The target is a DUF1971 domain-containing protein from Alteraurantiacibacter.

Target sequence: MSDEFGTSQVPENLQALREIGPFNADTIPRGLLAEHRLKPGRWARLCLSEGELDFVWDDGSNTSEHLVAPAVIMVPPERPHHLELMGDISVTITFMAEPETTTD

Starting minibinder sequence: MSELERREQQARNEAFAEYKRSRAEVNQKYNRLIAEAARSKGGLSGRAAVRLLKRKKRAGLYQAKGQLQWSLETSR

This is the structural model for those sequences.
């Protein structure tokens, strides 16, 4: 059973907006391999189904998470990060948004 | 239009322009390599080279589309 990584406070009721992939090392967007961040209000669920990679936080915490398939990591908005590949992989990414809050 | 909305529209326009450029580059590169492989080699080795290049072309086009989709959800 894969463990959830990334953050301990994932909002309930995230709404899936779009899924991209699966990607391998040849097809993965290059932007994932350089420092970047999600736009405000956007989360991503990164599902690693084959291989292994390092998920590196670039926000001064100096932390990385070594993921070995099967693994899932939840990526919060605005927190800078990048991936480092050590071999071939299979990754699918689901972009998600928090639902709007209502008072009723 | 607010300045934030203008910047976001510009970023979207740039992402699509980059996608079109990348797609054209992938097509141009692999169409040339495929034509060269077809001329330079016959028989089984020629067909194998062409099949490999077609797979690489499809992968490049897939990567270009993925990069566009990623760029629309991220910033630097």
């Amino acid at each position: 059973m894969s463990d959830e990584f990334g953050t301990s406070q994932v909002p309930e009721n995230l709404q899936a907006l779009r899924e991209i992939g699966p990607f391998n090392a040849d097809t993965i967007p290059r932007g994932l391999l350089a420092e970047h961040r999600l736009k405000p209000g956007r989360w991503a669920r990164l599902c690693l189904s084959e291989g292994e990679l390092d998920f590196v936080w670039d926000d001064g915490s100096n932390t990385s998470e070594h993921l070995v398939a099967p693994a899932v990591i939840m990526v919060p908005p605005e927190r800078p990060h990048h991936l480092e590949l050590m071999g071939d992989i299979s990754v699918t990414i689901t972009f998600m948004a928090e639902p709007e809050t209502t008072t009723d | 239009m607010s300045e934030l909305e203008r910047r976001e529209q510009q970023a979207r326009n740039e992402a699509f322009a980059e996608y079109k450029r990348s797609r054209a580059e992938v097509n141009q590169k692999y169409n040339r390599l495929i034509a060269e492989a077809a001329r330079s080699k016959g028989g089984l080795s020629g067909r194998a080279a062409v099949r490999l290049l077609k797979r690489k072309k499809r992968a490049g086009l897939y990567q270009a589309k993925g990069q566009l989709q990623w760029s629309l959800e991220t910033s630097r």

All structures and outcomes described here are computed, from predicted complexes assessed where the two proteins meet, and none is measured.

The first design carries the binder mutations p.Gln63Tyr + p.Gln69Leu and ranks worse than the start. Both positions lie in the binder's second helix, where Gln63 rests against target Thr27 and hydrogen-bonds to the backbone of target Ile28, while Gln69 touches target Ile20. The mutant cannot be placed reliably, so its contacts are unknown and neither mutation can be singled out. The starting sequence remains the working design, on which new mutations are made.

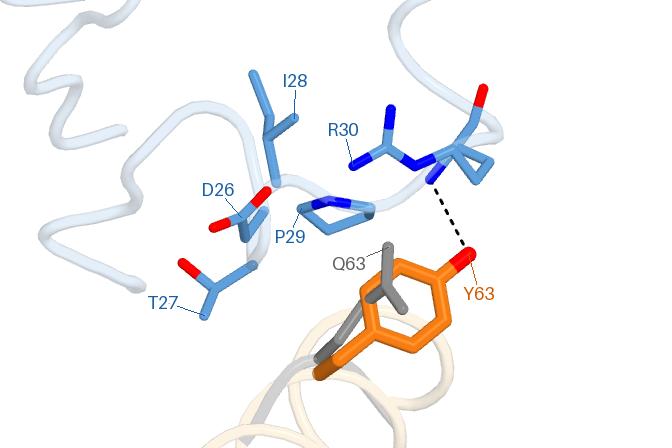
The p.Gln63Tyr site, with the old side chain in gray, the new one in orange and target residues Asp26 to Arg30 in blue. Here and below, any dashes link polar atoms that lie close in one sampled model; the text follows the consensus of the predictions, so the two can differ.

With p.Tyr62Glu + p.Gln63Arg, the modelled interface deteriorates. Binder Tyr62 lies against a target loop at Gly21, Phe23 and Thr27, and hydrogen-bonds to that loop's backbone at Gly21 and Pro22. Two new charges may disturb this patch, but there is no dependable structure to show how.

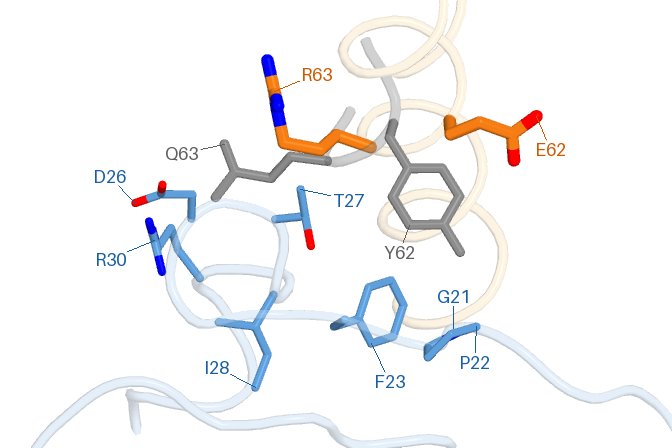
The p.Tyr62Glu + p.Gln63Arg pair beside target Gly21, Pro22, Phe23, Thr27 and Ile28.

The calculation strongly disfavors p.Gln63Lys + p.Glu73Val. Binder Glu73, at the end of the second helix, forms salt bridges with target Arg18 and Arg42, shares a backbone hydrogen bond with target Lys39 and leans on target Phe95. Valine offers neither its reach nor its polarity, although the mutant's position is uncertain and the lysine may also contribute.

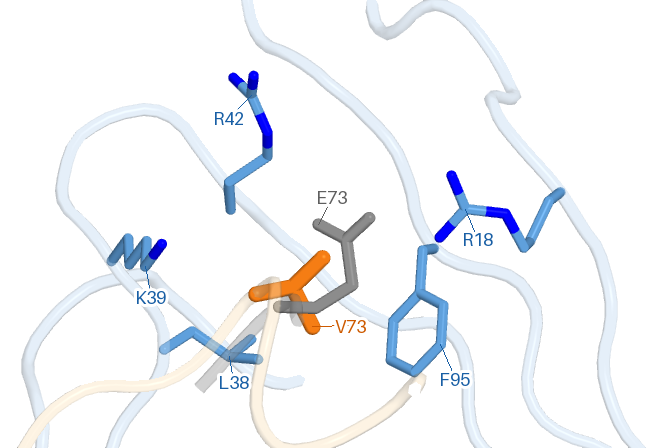
The p.Glu73Val site among target Arg18, Leu38, Lys39, Arg42 and Phe95.

On its own, p.Glu73Thr ranks far worse. Again no trustworthy complex emerges, but here the loss traces to one position. Threonine is short and branches at its beta carbon, so it plausibly fits the helix poorly and falls short of the target arginines.

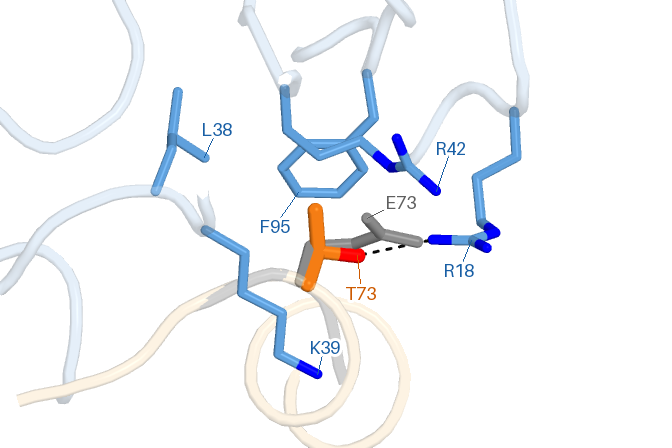
A view of p.Glu73Thr with target Arg18, Lys39, Arg42 and Phe95.

The modelled interface improves with p.Thr74Val, which enters the working design. In the binder's tail, Thr74 touches target His36, Arg37 and Leu38, whereas valine touches only Arg37. Binder Trp70 also loses contact with target Ile93 and Phe95. Swapping a hydroxyl for a methyl may suit the local surroundings, but the contacts themselves do not explain the gain.

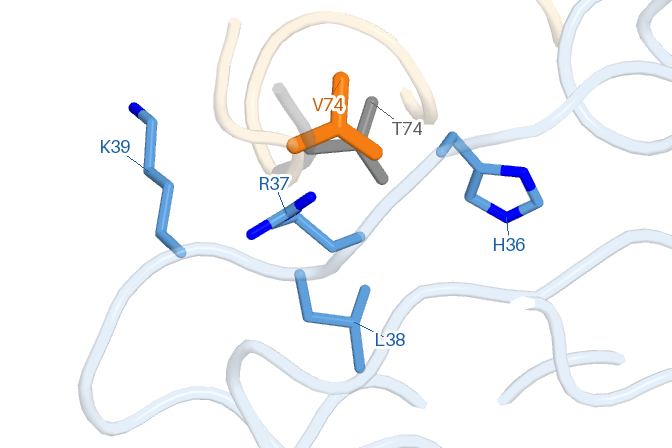
The p.Thr74Val site alongside target His36 to Lys39.

Next, p.Glu73Ile is expected to hurt greatly. The model finds no reliable arrangement to replace the one in which glutamate meets target Arg18, Arg42 and Phe95. Isoleucine is beta-branched like valine and threonine, which strengthens the suspicion that this shape is unwelcome here.

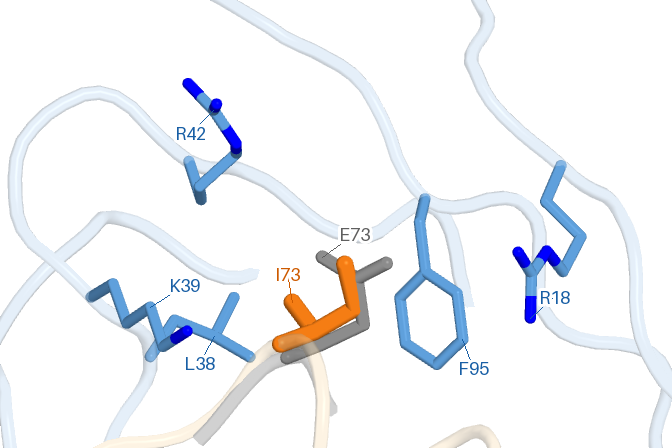
A view of p.Glu73Ile with target Arg18, Lys39, Arg42 and Phe95.

The design with p.Gln63Asn + p.Ser75Leu ranks worse. Asparagine keeps the glutamine's contacts and adds a hydrogen bond to the backbone of target Thr27. In the tail, leucine preserves the serine's backbone bond and packing with target Arg37 and also reaches target Lys39, while binder Val74 loses its contact with Arg37. Added contacts, then, need not make a better design.

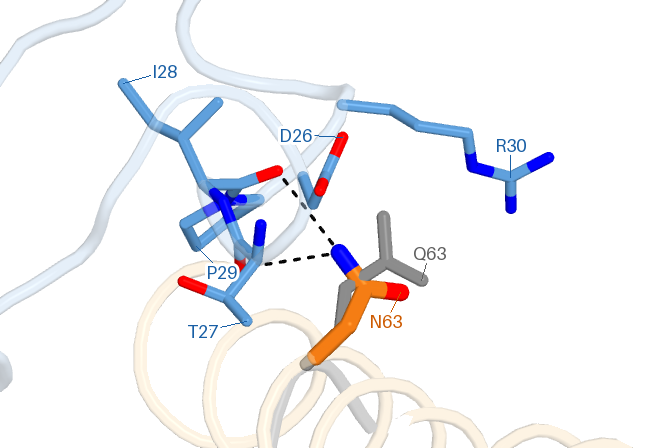
The p.Gln63Asn site facing target Asp26 to Arg30.

Combining p.Gln63Asp + p.Glu73Gln makes the modelled interface deteriorate sharply. One mutation brings a negative charge near target Asp26, and the other removes the charge paired with target Arg18 and Arg42. The predicted placement is too uncertain to show new contacts, and this design cannot separate the two effects.

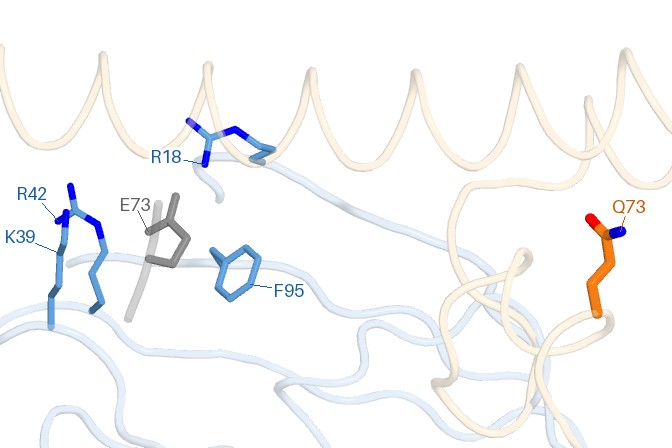
The p.Glu73Gln mutation laid onto the earlier design's pose, with target Arg18, Lys39, Arg42 and Phe95.

The tail mutations p.Val74Pro + p.Ser75Asp are heavily disfavored. Both original residues lie against target Arg37, and the serine pairs with it backbone to backbone. Proline restricts the main chain and might spoil that pairing, though this is conjecture without a reliable structure or a separate test of each mutation.

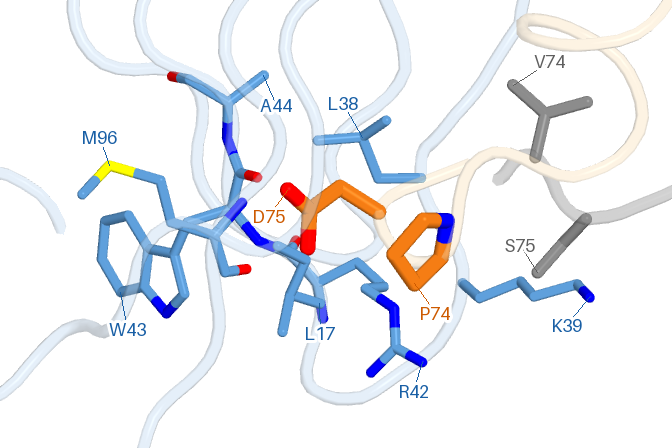
The p.Val74Pro + p.Ser75Asp pair laid onto the earlier design's pose, near target Leu38, Lys39, Arg42 and Trp43.

The pair p.Tyr62Lys + p.Leu72Glu ranks better, and both are carried forward. Lysine gives up target Gly21 but still hydrogen-bonds to the backbone of target Pro22 and lies against Phe23 and Thr27, as a long chain with a polar tip can. Near the end of the second helix, Glu72 keeps the leucine's backbone bond to target Lys39 and adds a salt bridge with target Arg18. The backbone of binder Gln69 also gains a bond to Arg18, while binder Gln63 loses its bond to target Ile28. The new charge pairing is a plausible benefit, but neither mutation is tested alone.

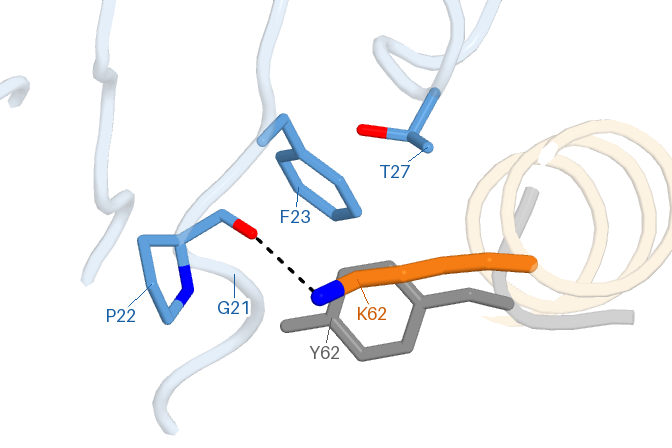
The p.Tyr62Lys site against target Gly21, Pro22, Phe23 and Thr27.

Introducing p.Lys29Glu leaves the ranking about the same, and it is not kept. This position in the binder's first helix has no persistent contact with the target as either residue, which probably explains why reversing its charge matters so little.

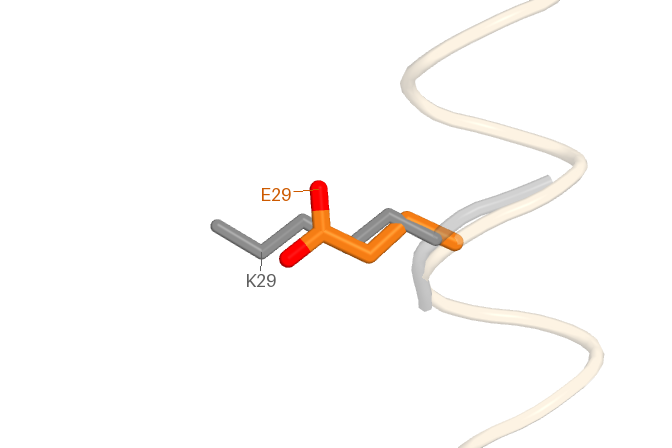
The p.Lys29Glu site, with no target residue near enough to draw.

With p.Glu72Leu + p.Val74Gln, the design ranks far worse. Leucine loses both the salt bridge to target Arg18 and the backbone bond to target Lys39, while glutamine trades packing on target Arg37 for a hydrogen bond to its backbone. Binder Arg76 now lies against the similarly charged Arg18, and binder Lys62 lets go of target Pro22 and Phe23. Such scattered changes suggest that the helix sits differently.

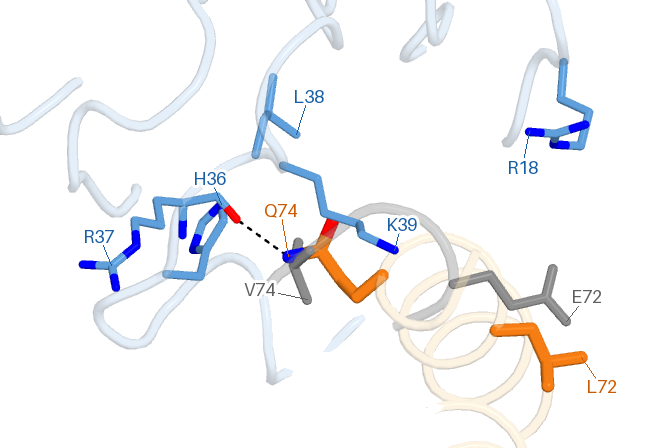
The p.Glu72Leu + p.Val74Gln pair with target Arg18 and His36 to Lys39.

Made alone, p.Glu73Gln is favored by the calculation and joins the working design. The salt bridges to target Arg18 and Arg42 disappear, but the backbone bond to target Lys39 and the contact with target Phe95 survive. Binder Gln63 gains a contact with target Pro29, and binder Gln69 loses its bond to Arg18. Position 73 therefore seems to need glutamate's length and polar end more than its charge. The earlier loss with this mutation may reflect its partner, p.Gln63Asp, or the different binder sequence around it.

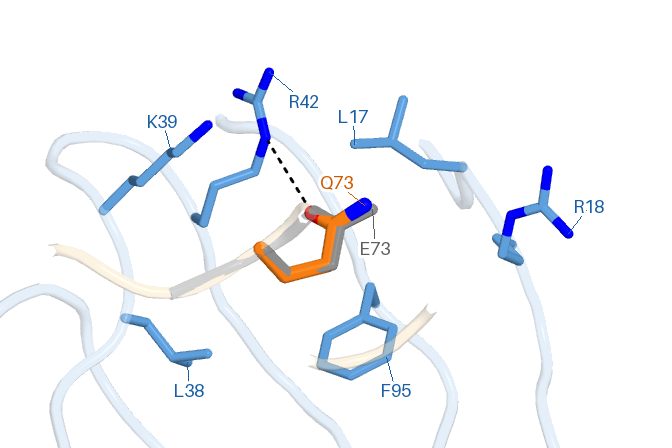
The p.Glu73Gln site among target Arg18, Lys39, Arg42 and Phe95.

The reversion p.Val74Thr is expected to hurt considerably. Either residue touches target Arg37, and the only contact lost is between binder Gln63 and target Pro29. That hardly explains so large an effect, but valine has now outranked threonine in two different backgrounds.

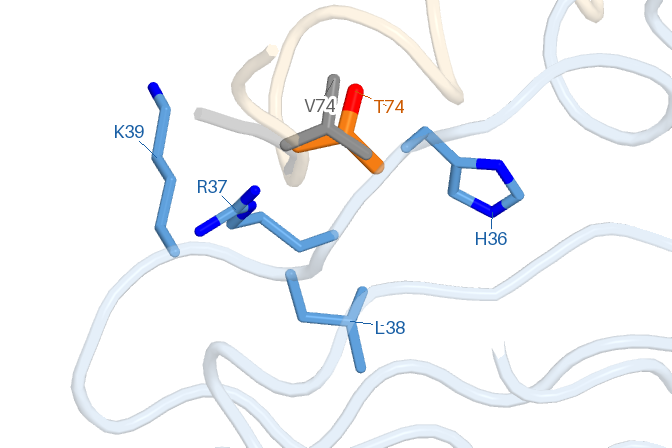
A view of p.Val74Thr beside target His36 to Lys39.

The modelled interface deteriorates with p.Ala59Val + p.Ser75Glu. In the second helix, valine settles against target Asp26 and Thr27, which alanine only grazes. Glutamate retains the serine's contacts with target Arg37 but comes close to target Glu78, and binder Gln63 parts from target Pro29. Repulsion between the glutamates could contribute, as could the valine's added bulk.

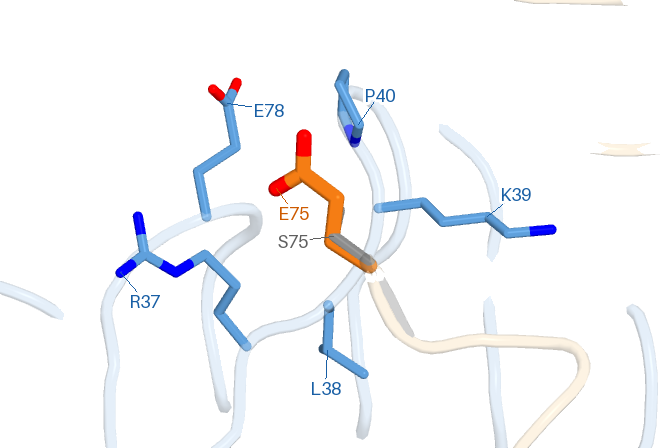
The p.Ser75Glu site with target Arg37 to Pro40 and Glu78.

The design carrying p.Gln63Gly + p.Ser75Val ranks far worse. Binder Gln63 rests on target Thr27, Pro29 and Arg30, whereas glycine merely brushes Phe23 and Thr27, and neighboring binder Lys62 loses its hold on that loop. Valine keeps the contacts with target Arg37 and adds target Lys39, and binder Gln67, Trp70 and Val74 gain packing too. Those gains may be outweighed by release of the loop or by glycine's tendency to loosen a helix.

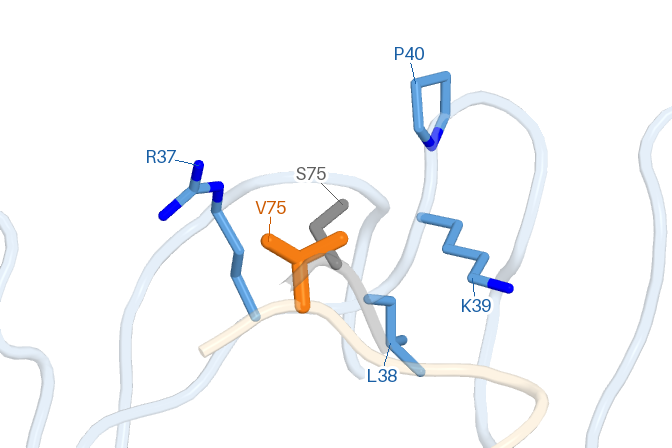
The p.Ser75Val site alongside target Arg37 to Pro40.

The calculation is essentially indifferent to p.Glu72Ala, so glutamate stays. The hydrogen bond to target Lys39 comes from the binder's backbone, and alanine makes it too. The salt bridge to target Arg18 is not a steady feature of the working design in this comparison, which may be why the side chain is dispensable.

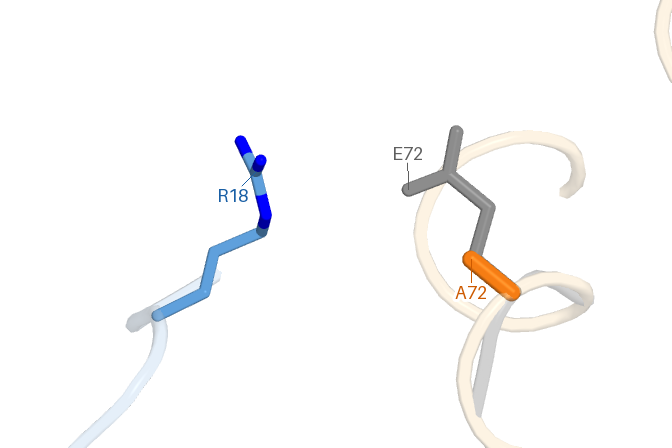
The p.Glu72Ala site opposite target Arg18.

Together, p.Lys65Phe + p.Trp70Leu are expected to help, and both are kept. Both lie in the second helix, but position 65 makes no lasting target contact before or after. Tryptophan covers target Pro29, Gly31, Leu32 and His36, while leucine keeps Gly31 and Leu32 and reaches target Phe95. Binder Gln67 takes over the Pro29 contact from binder Gln63, which now hydrogen-bonds to the backbone of target Asp26. The smaller leucine may fit this hydrophobic patch more comfortably, though an indirect effect of the phenylalanine cannot be excluded.

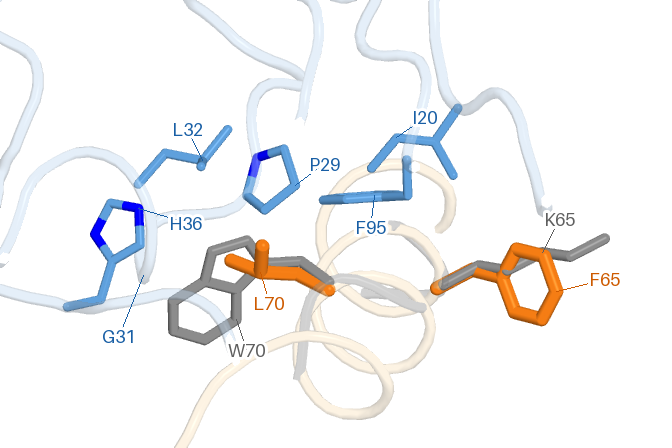
The p.Lys65Phe + p.Trp70Leu pair with target Ile20, Pro29, Gly31, Leu32, His36 and Phe95.

The best design overall thus carries p.Tyr62Lys + p.Lys65Phe + p.Trp70Leu + p.Leu72Glu + p.Glu73Gln + p.Thr74Val. It ranks far better than the start, and its interface is predicted with confidence.

Its sequence is: MSELERREQQARNEAFAEYKRSRAEVNQKYNRLIAEAARSKGGLSGRAAVRLLKRKKRAGLKQAFGQLQLSEQVSR

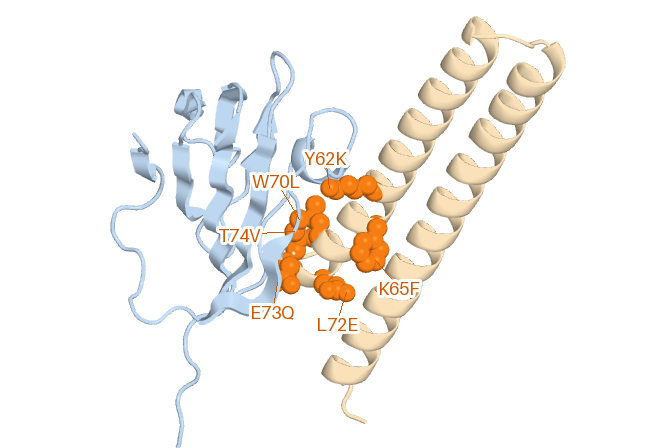
The whole final complex, with the target in pale blue, the binder in pale orange and the side chains that differ from the start as orange spheres.

For this target, the predictions favor a binder that engages through its second helix and tail. Long side chains with polar tips, Lys62, Gln63 and Gln67, hydrogen-bond to the target backbone between Pro22 and Gly31. Every design that replaces Gln63 ranks worse, although each also carries another mutation. Binder Gln69 covers target Ile20, and a hydrophobic residue at binder position 70, leucine in the best design, meets target Gly31, Leu32 and Phe95. Binder position 72 bonds to target Lys39 through its backbone and accepts glutamate or alanine about equally.

The clearest predicted preferences are at binder positions 73 and 74. The former favors a long polar side chain, best of all the glutamine that ends up touching target Phe95 and hydrogen-bonding to target Arg42, and the latter favors valine against target Arg37. Serine at binder position 75 maintains the backbone pairing with Arg37, and no design with a larger residue there comes out ahead. The calculations argue against beta-branched residues at 73 and threonine at 74. More tentatively, since the evidence comes from paired mutations, they also disfavor glycine at 63, proline or glutamine at 74, and acidic residues at 75.